Q: The target is a nucleotidyltransferase family protein from Ignavibacteria, and the binder is an antibody Fv.
Target sequence: MDKTEIQYLLKKNMHKLESMFGVTNIGLFGSYARDENNEQSDIDIVVEVMGADLFLMASLKNYLENIFQKKVDIVRLRKNMNNLLKKRIEQNALYVR
Starting heavy and light chains, each numbered sequentially: VH: QVQLVQSGAEVKKPGSSVKVSCKASGGSISDYAISWVRQAPGQGLEWMGWISLYYDRKNYAQKFQGRVIITADESSNTAYMELNSLKSEDTAVYYCAKINDGYDSDRLSDNNLAFDIWGQGTMVTVSS VL: DIVLTQTPLSLPVSLGDQASISCRSSQSLQDFLGNIYLHWYLQKPGQSPKLLIYKVSNRASGVPDRFSGSGSGTDFTLKISRVEAEDLGVYFCSQASSSSSYTFGAGTKLELK

Computed backbone of the complex, before any changes:
Amino acid sequence: MDKTEIQYLLKKNMHKLESMFGVTNIGLFGSYARDENNEQSDIDIVVEVMGADLFLMASLKNYLENIFQKKVDIVRLRKNMNNLLKKRIEQNALYVR
Amino acid sequence: QVQLVQSGAEVKKPGSSVKVSCKASGGSISDYAISWVRQAPGQGLEWMGWISLYYDRKNYAQKFQGRVIITADESSNTAYMELNSLKSEDTAVYYCAKINDGYDSDRLSDNNLAFDIWGQGTMVTVSS
Amino acid sequence: DIVLTQTPLSLPVSLGDQASISCRSSQSLQDFLGNIYLHWYLQKPGQSPKLLIYKVSNRASGVPDRFSGSGSGTDFTLKISRVEAEDLGVYFCSQASSSSSYTFGAGTKLELK
């Protein structure tokens, strides 16, 4: 699975991501976005979510892992987040419309 | 690594209140959710509620709604559970536990929603 | 309002026995994606509970592979392939639901004959 396949699957599922999980923006970053992934790499996903809580975010992670059949790490964009991580996302993220 | 250390045992009279503290170390309490669970002598576990400072959310078990107040103080890295209008049947060990909601430095990596770290427990005895 | 029913409530064993503990829920624990937040805890005498198995079948860190979990829908099982003295105690199943709440089974006491 490569970044083109990941972006396709995100686009294909965008309606459900919006309606069921409150996703307002979603993108790929990390090794997959840079074409530096291997078979053991996790898929790094950045999201903006309306009404986030611990149960909703657990469900979202499980949904994406079911789609990709790989482990997914989710970063939720927010004002008070780690500055190094924020910069990596700004430099590398491939958002899906 | 996260550790949870609770306040000491308490003996209370019926009708009074108790406030148990749960101090976290090895991480910020604003990064994860804290749940409260009690166990009456010789009995099973009973969930009371949880708080998440990260999401600014809390939830209580219906049985305790109106009697329990769960709070957290980021500056002292401590969660609190206050139980009001105590009765003899509230005699129990009270535990705090960390919910594994998966956040590590703003990453949601492994969120199974289990209680992965438990405090040592606080015995509260309610007697006349 | 999900109720978890554990059987048996007491399970006397000899060391080296296989043990099997059942947890049955009053309704399906599967969400629309098929995920199940059913967990198992072990409480050894005089200790706090410790996470043993999460999400039906996943062993927590440091849990020996003689512990296994299985099940779906409403029926779940914890198995111990060869009981050791350190496994004695009370086993609780627990569920986390989409209503942002938790419930526990009543517990199963694993004890020597």
């Amino acid at each position: 699975m490569d970044k083109t396949e990941i972006q396709y699957l995100l686009k294909k599922n965008m309606h459900k991501l919006e309606s069921m999980f409150g996703v307002t923006n979603i993108g790929l970053f990390g090794s997959y976005a840079r074409d530096e992934n291997n078979e053991q790499s996790d898929i790094d996903i950045v999201v903006e979510v309306m009404g986030a809580d611990l149960f909703l975010m657990a469900s979202l992670k499980n949904y994406l892992e079911n789609i990709f059949q790989k482990k997914v790490d989710i970063v939720r964009l927010r004002k008070n987040m780690n500055n190094l991580l924020k910069k990596r996302i700004e430099q590398n993220a491939l958002y899906v419309r | 690594q996260v550790q949870l250390v609770q306040s000491g045992a308490e003996v209370k009279k019926p009708g009074s209140s108790v406030k148990v503290s749960c101090k976290a170390s090895g991480g910020s309490i604003s990064d994860y959710a804290i749940s409260w669970v009690r166990q009456a002598p010789g009995q099973g576990l009973e969930w009371m509620g949880w708080i998440s400072l990260y999401y600014d959310r809390k939830n209580y078990a219906q049985k305790f709604q109106g009697r329990v107040i769960i709070t957290a103080d980021e500056s002292s890295n401590t969660a609190y559970m206050e139980l009001n209008s105590l009765k003899s049947e509230d005699t129990a060990v009270y535990y705090c536990a960390k919910i594994n909601d998966g956040y590590d430095s703003d990453r949601l990596s492994d969120n199974n929603l289990a209680f992965d770290i438990w405090g040592q427990g606080t015995m509260v005895t309610v007697s006349s | 309002d999900i109720v978890l029913t554990q059987t048996p409530l007491s399970l006397p064993v000899s060391l080296g026995d296989q043990a099997s503990i059942s947890c049955r829920s009053s309704q399906s624990l599967q969400d629309f994606l098929g995920n199940i937040y059913l967990h198992w805890y072990l409480q050894k005498p005089g200790q706090s509970p410790k996470l043993l198995i999460y999400k039906v079948s996943n062993r927590a860190s440091g849990v020996p592979d003689r512990f296994s979990g299985s099940g779906s829908g409403t029926d779940f099982t914890l198995k111990i392939s060869r009981v050791e003295a350190e496994d004695l105690g009370v086993y609780f199943c627990s569920q986390a639901s989409s209503s942002s709440s938790y419930t526990f089974g009543a517990g199963t006491k694993l004890e020597l004959k």
Every structure and every effect on binding discussed here is computed, taken from how a structure prediction model scores the interface, not measured. The first variant carries two heavy-chain substitutions, A33I in CDR-H1 and L108Q in CDR-H3. Ala33 only grazes the target's Leu54, while Leu108 packs on target Met57, Lys61 and Ile74 and pairs backbone to backbone with Ile74. How does it fare?

A: It underperforms the parent in silico, so the parent stays. The predicted pose is too uncertain to read new contacts from. One plausible reason is that Gln108 puts a polar side chain where a greasy one was packed, but A33I changes too, so the blame can't be assigned.

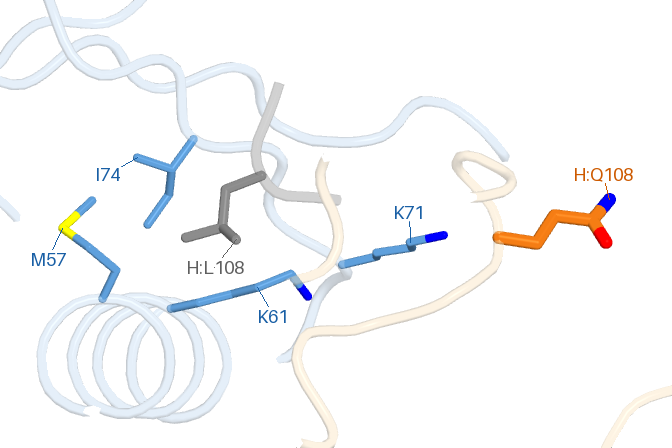
Heavy-chain L108Q laid onto the earlier design's pose, with the old side chain gray, the new one orange and target Met57, Lys61, Lys71 and Ile74 blue. Only one of the repeated predictions is pictured each time, with dashes for its possible hydrogen bonds; only those that persist from model to model count as bonds in the text.

Q: The next variant pairs heavy-chain N111D, in CDR-H3, with light-chain N35V, in CDR-L1. Asn111 packs on target Ala58 and Lys61; light-chain Asn35 packs on target Asn62. What is predicted?

A: It outperforms the parent by a large margin in silico and becomes the new parent. Asp111 keeps Ala58 and forms a salt bridge with Lys61, while Val35 still packs on Asn62. Elsewhere, heavy-chain Asp110 gains a salt bridge with target Lys71. Opposite charges meeting at the target's lysines may help, though the pair doesn't show which substitution matters more.

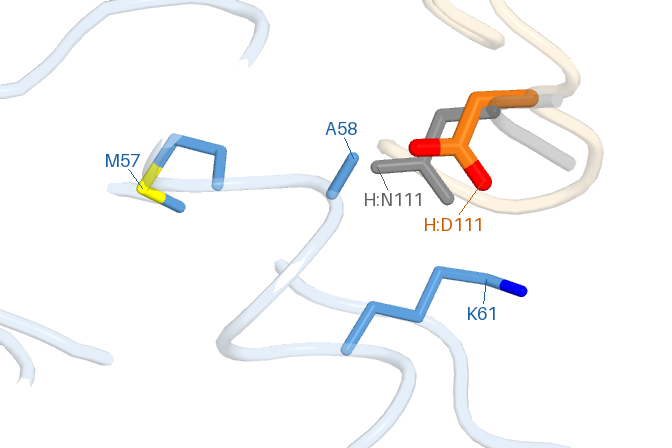
Heavy-chain N111D beside target Met57, Ala58 and Lys61.

Q: Now heavy-chain W50Y, in CDR-H2, comes with light-chain Y37R, in CDR-L1. Trp50 packs on target Leu54 and Phe55, and Tyr37 hydrogen-bonds to target Asn62. What happens?

A: The predicted effect is negative, and the parent is kept. Tyr50 holds Leu54 but loses Phe55, and Arg37 makes only glancing contact around Asn62. Heavy-chain Arg57 and Asp111 pick up hydrogen bonds, yet the Asp110 salt bridge to Lys71 disappears. Tyrosine's smaller ring may cover less of the greasy patch, but Y37R could equally be responsible.

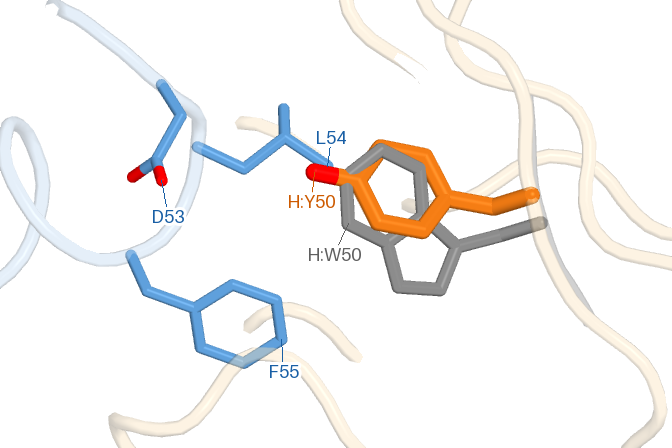
Heavy-chain W50Y beside target Asp53, Leu54 and Phe55.

Q: Heavy-chain L108R is combined with light-chain A96G, in CDR-L3. Leu108 has the same contacts as before, with Met57, Lys61 and Ile74; light-chain Ala96 packs on target Phe55. Does the variant gain or lose?

A: It loses: the variant underperforms the parent in silico, and the parent is unchanged. Arg108 keeps only a hydrogen bond from its backbone to Lys61, and Gly96 hardly reaches Phe55. Heavy-chain Asp106 also gives up its contacts with target Arg78, Met81 and Asn82. A positive side chain is a likely poor match for a spot that includes a lysine, though A96G may contribute.

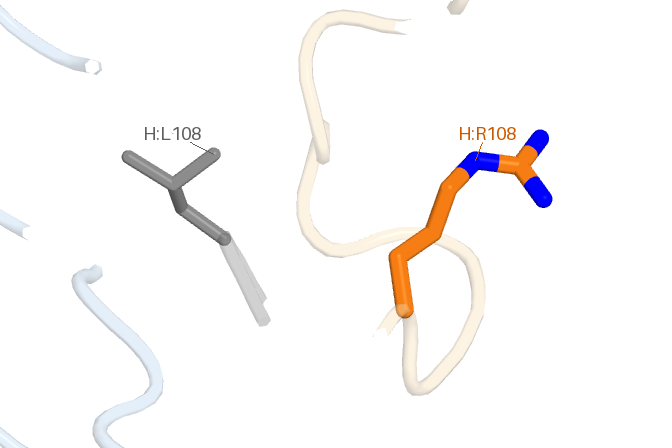
Heavy-chain L108R, with the old binder laid onto the new pose and no target residue close enough to be drawn.

Q: Two phenylalanines come next, both in CDR-H3: heavy-chain D111F and L113F. Asp111 packs on target Ala58 and bridges to Lys61, and Leu113 packs on target Leu54, Phe55 and Ala58. How does this variant compare?

A: The predicted effect is negative, so the parent stands. Phe111 packs on Ala58 and Lys61, and Phe113 touches the same three residues as Leu113 did. What goes missing is the Lys61 salt bridge, along with heavy-chain Ile99's packing on target Leu54. The added bulk may fit poorly, but the two substitutions can't be separated.

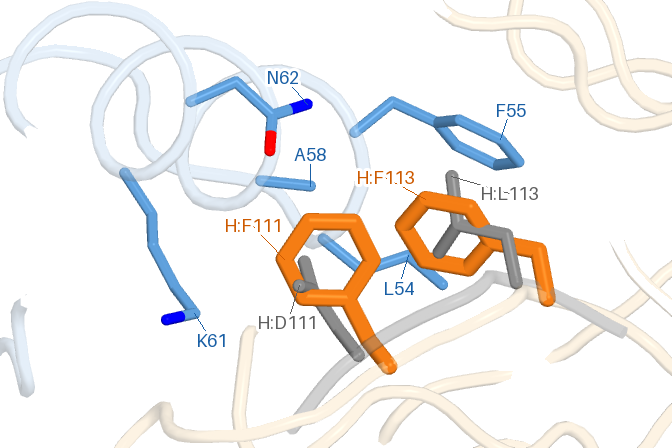
Heavy-chain L113F and D111F beside target Leu54, Phe55, Ala58, Lys61 and Asn62.

Q: A single substitution follows, heavy-chain Y54L in CDR-H2. Tyr54 packs on target Arg78 and hydrogen-bonds to it. What does leucine do?

A: It outperforms the parent in silico and is carried forward. Leu54 still packs on Arg78, and its backbone now hydrogen-bonds to target Arg76. The side chain's own hydrogen bond is gone, so that bond seems not to be essential; beyond this, the contacts don't clearly explain the gain.

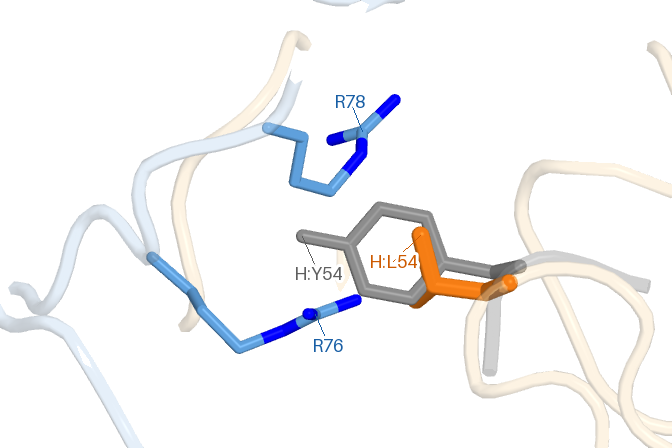
Heavy-chain Y54L beside target Arg76 and Arg78.

Q: Heavy-chain D101K reverses a charge in CDR-H3, where Asp101 packs on target Leu54. What is the effect?

A: Strongly negative, by prediction, and the parent remains. Lys101 finds no steady contact on the target. Heavy-chain Trp50 loses target Leu54, Tyr103 loses its hydrogen bond to Arg78, and Leu108 loses Lys61. A likely factor is the added positive charge, since this site already holds several lysines and arginines.

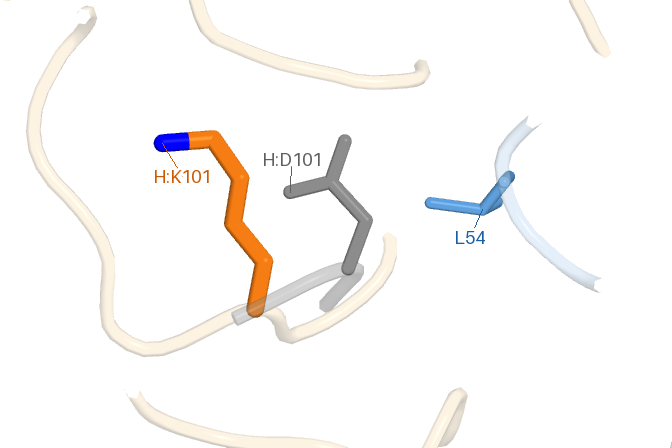
Heavy-chain D101K beside target Leu54.

Q: Heavy-chain D111N puts asparagine back at 111, where the parent's Asp packs on target Ala58 and forms the salt bridge with Lys61. Does that matter?

A: Hardly: the variant scores level with the parent in silico, and the parent is retained. Asn111 keeps Ala58 but not the salt bridge. The bridge therefore looks worth little on its own in this design, which hints that the earlier gain with N35V didn't rest mainly on it.

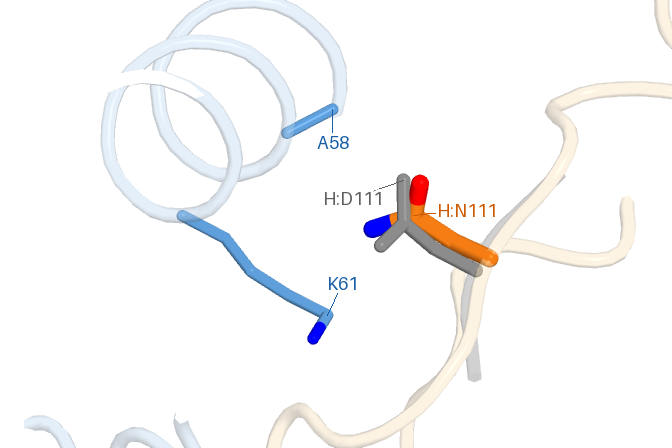
Heavy-chain D111N beside target Ala58 and Lys61.

Q: In CDR-L3, light-chain Y102M replaces a tyrosine that packs on target Phe55. Is the aromatic ring needed?

A: Apparently not, as the predicted effect is neutral; the parent stays in place. Met102 also packs on Phe55, and light-chain Ser99 takes over that contact from Ser100. Methionine is large and greasy enough, it seems, to stand in for the ring.

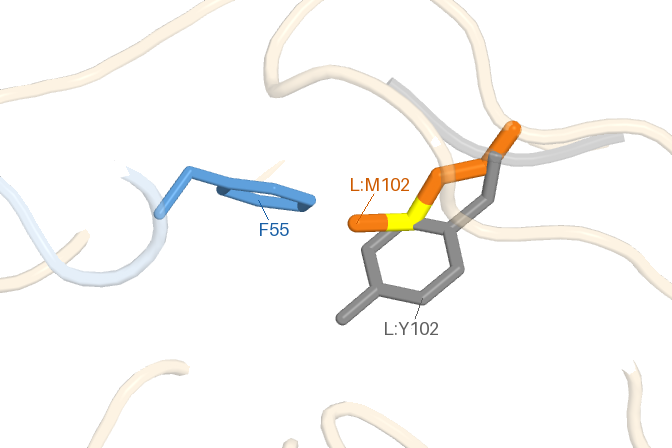
Light-chain Y102M beside target Phe55.

Q: Heavy-chain L108A is tried with light-chain V35N. Leu108 packs on Met57, Lys61 and Ile74 and pairs with Ile74's backbone; Val35 packs on Asn62. What is the result?

A: The variant underperforms the parent badly in silico, and nothing is carried forward. Its pose isn't predicted firmly enough to list contacts. Alanine is greasy but small, so lost packing at 108 is a reasonable suspect, with the return to Asn35 another possible cause.

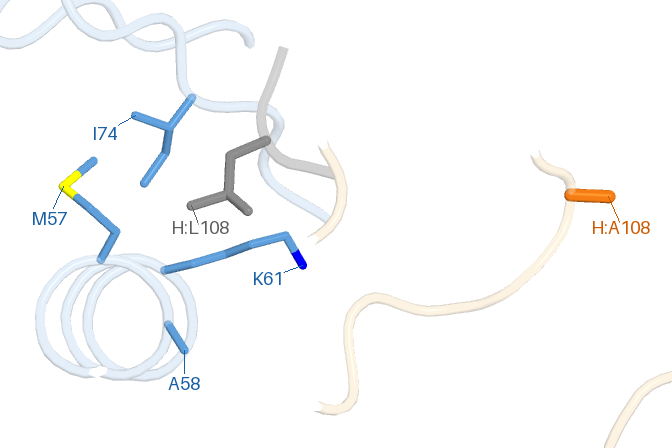
Heavy-chain L108A laid onto the earlier design's pose, beside target Met57, Ala58, Lys61 and Ile74.

Q: Two light-chain tyrosines become lysines: Y37K and Y102K. Tyr37 hydrogen-bonds to target Asn62, and Tyr102 packs on target Phe55. How does that turn out?

A: The predicted effect is strongly negative, leaving the parent as it was. Again the modelled pose is too unsure to show what replaces the old contacts. Lysine's charge suits neither an aromatic neighbor like Phe55 nor a surface already rich in positive charge, but the two changes aren't separated.

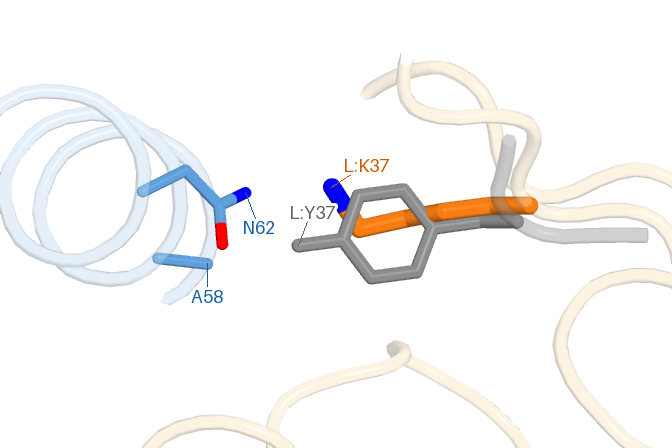
Light-chain Y37K laid onto the earlier design's pose, beside target Ala58 and Asn62.

Q: Heavy-chain L54D places an acid near two arginines. Leu54 packs on target Arg78 and hydrogen-bonds through its backbone to Arg76. Does the charge pay off?

A: No, the variant underperforms in silico and the parent is kept. Asp54 does form salt bridges with both Arg76 and Arg78 and retains the backbone hydrogen bond. However, heavy-chain Tyr103 loses its bond to Arg78, and light-chain Ala96 loses Phe55. Those losses may outweigh the new bridges, a reminder that more salt bridges needn't mean a better prediction.

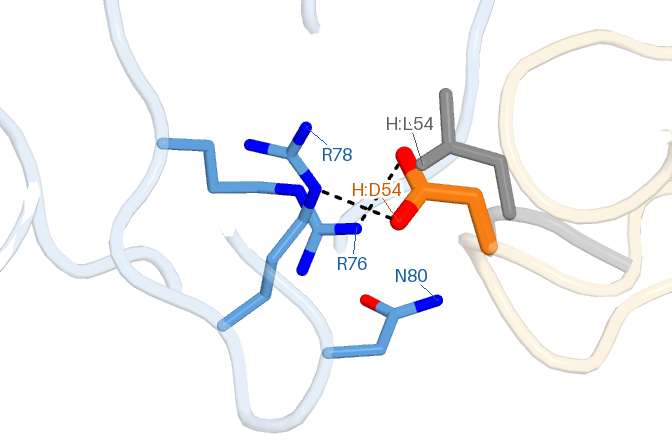
Heavy-chain L54D beside target Arg76, Arg78 and Asn80.

Q: Heavy-chain S105P alters a CDR-H3 residue that merely brushes target Leu85. Can so peripheral a position matter?

A: It can: the predicted effect is strongly negative, and the parent is unchanged. Pro105 lies only lightly against Asn82 and Leu85. Next to it, Asp106 loses its contacts with Arg78, Met81 and Asn82, while heavy-chain Asp31 gains a salt bridge with Arg78. The contacts don't settle the cause; proline's stiffer backbone may disturb the loop.

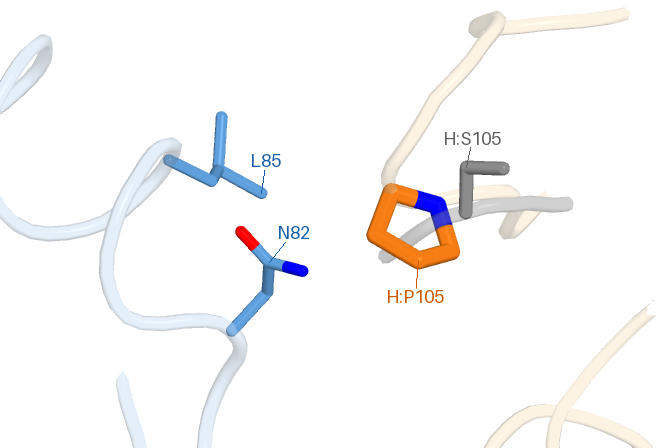
Heavy-chain S105P beside target Asn82 and Leu85.

Q: Next, heavy-chain D106G joins light-chain L33A. Asp106 bridges to target Arg78, packs on Met81 and hydrogen-bonds to Asn82's backbone; light-chain Leu33 packs on target Asn62, Tyr63 and Asn66. What does trimming both do?

A: The variant outperforms the parent in silico and becomes the new parent. Gly106 only skims Ile74 and Val75, and Ala33 keeps Asn62 and Asn66 but not Tyr63. Light-chain Phe32 gains packing on target Phe21. Asp106's contacts thus appear dispensable here, so losing them can't by itself account for the S105P result. Which substitution brings the gain is unresolved.

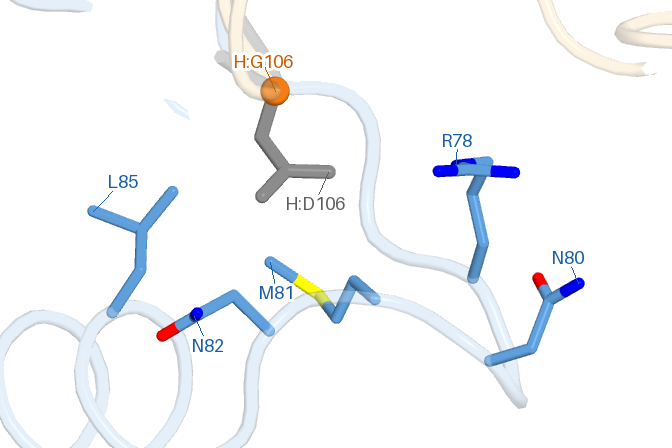
Heavy-chain D106G beside target Arg78, Asn80, Met81, Asn82 and Leu85.

Q: Heavy-chain L54Y, restoring tyrosine, is paired with light-chain F32I. Leu54 now contributes a backbone hydrogen bond to Arg76, and Phe32 packs on target Met20, Phe21 and Tyr63. What follows?

A: The predicted effect is negative, and the parent holds. Tyr54 regains its hydrogen bond and packing on Arg78, but Ile32 keeps only Met20. Losing the aromatic ring beside Phe21 and Tyr63 is a plausible cause, though L54Y may share it.

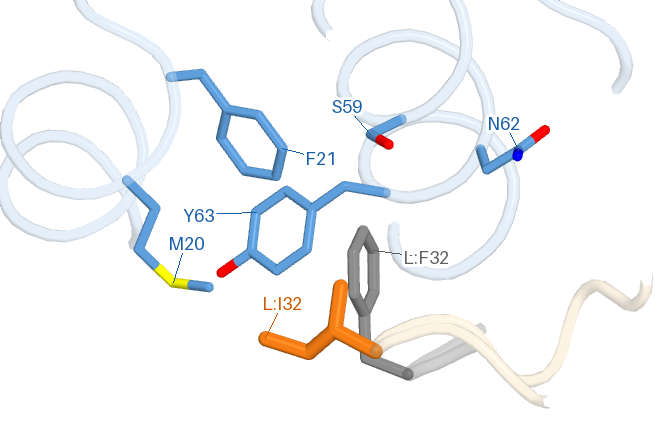
Light-chain F32I beside target Met20, Phe21, Ser59, Asn62 and Tyr63.

Q: Last comes heavy-chain Y55L, in CDR-H2. Tyr55 packs on target Ala52, Asp53, Leu54, Met57 and Arg76. Is leucine a fair replacement?

A: Close to it: the variant matches the parent in silico, which therefore stays. Leu55 keeps just Asp53 and Leu54. Heavy-chain Ala33 gains target Leu54 and Arg57 gains a hydrogen bond to Ala52's backbone, which may offset the lost packing.

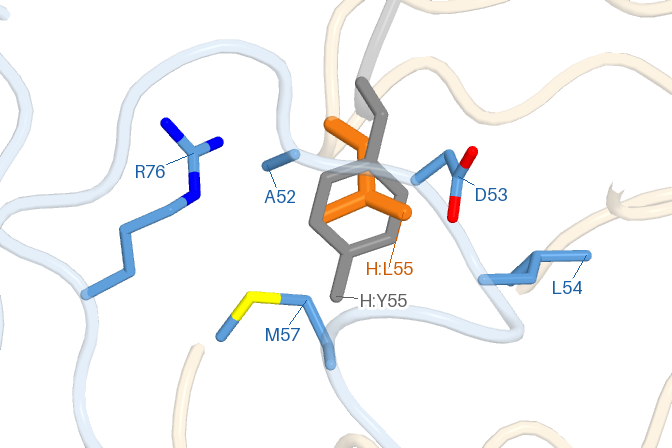
Heavy-chain Y55L beside target Ala52, Asp53, Leu54, Met57 and Arg76.

Q: Which design is best overall?

A: The parent from D106G with L33A. It carries heavy-chain Y54L, D106G and N111D and light-chain L33A and N35V, and it outperforms the start by a large margin in silico.
Final heavy and light chains: VH: QVQLVQSGAEVKKPGSSVKVSCKASGGSISDYAISWVRQAPGQGLEWMGWISLLYDRKNYAQKFQGRVIITADESSNTAYMELNSLKSEDTAVYYCAKINDGYDSGRLSDDNLAFDIWGQGTMVTVSS VL: DIVLTQTPLSLPVSLGDQASISCRSSQSLQDFAGVIYLHWYLQKPGQSPKLLIYKVSNRASGVPDRFSGSGSGTDFTLKISRVEAEDLGVYFCSQASSSSSYTFGAGTKLELK

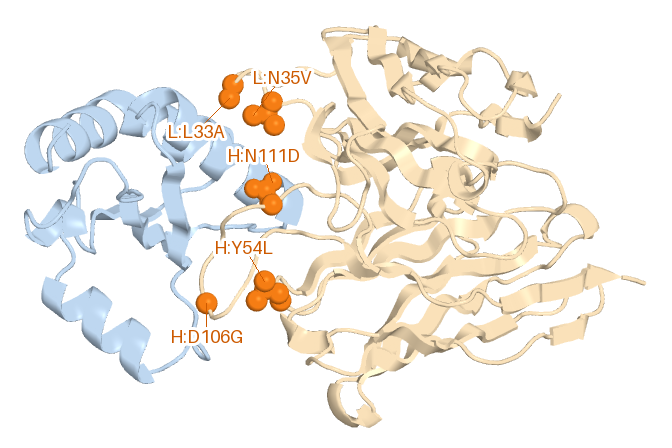
The whole final complex, target pale blue and binder pale orange, with side chains that differ from the start as orange spheres.

Q: What, then, does this target want from a binder?

A: The predictions favor a greasy center with selective charge around it. At heavy-chain 108, keep leucine: Gln, Arg and Ala all score worse, though always alongside another change. Heavy-chain Trp50 and light-chain Phe32 likewise look best left as large aromatics over Leu54 and Phe55, and over Met20, Phe21 and Tyr63, again on paired evidence. Near target Phe55, light-chain 102 accepts Tyr or Met; lysine there is doubtful.

Heavy-chain 54 favors leucine over aspartate, and probably over tyrosine. Position 55 tolerates Tyr or Leu, and 111 tolerates Asp or Asn. Keep Asp101, and avoid proline at 105. Light-chain Tyr37, by Asn62, seems a poor place for Arg or Lys, while small Ala33 and greasy Val35 sit in the best design without having been tested alone. Above all, the predictions caution against adding positive charge to this lysine- and arginine-rich site, and against counting salt bridges as a substitute for overall fit.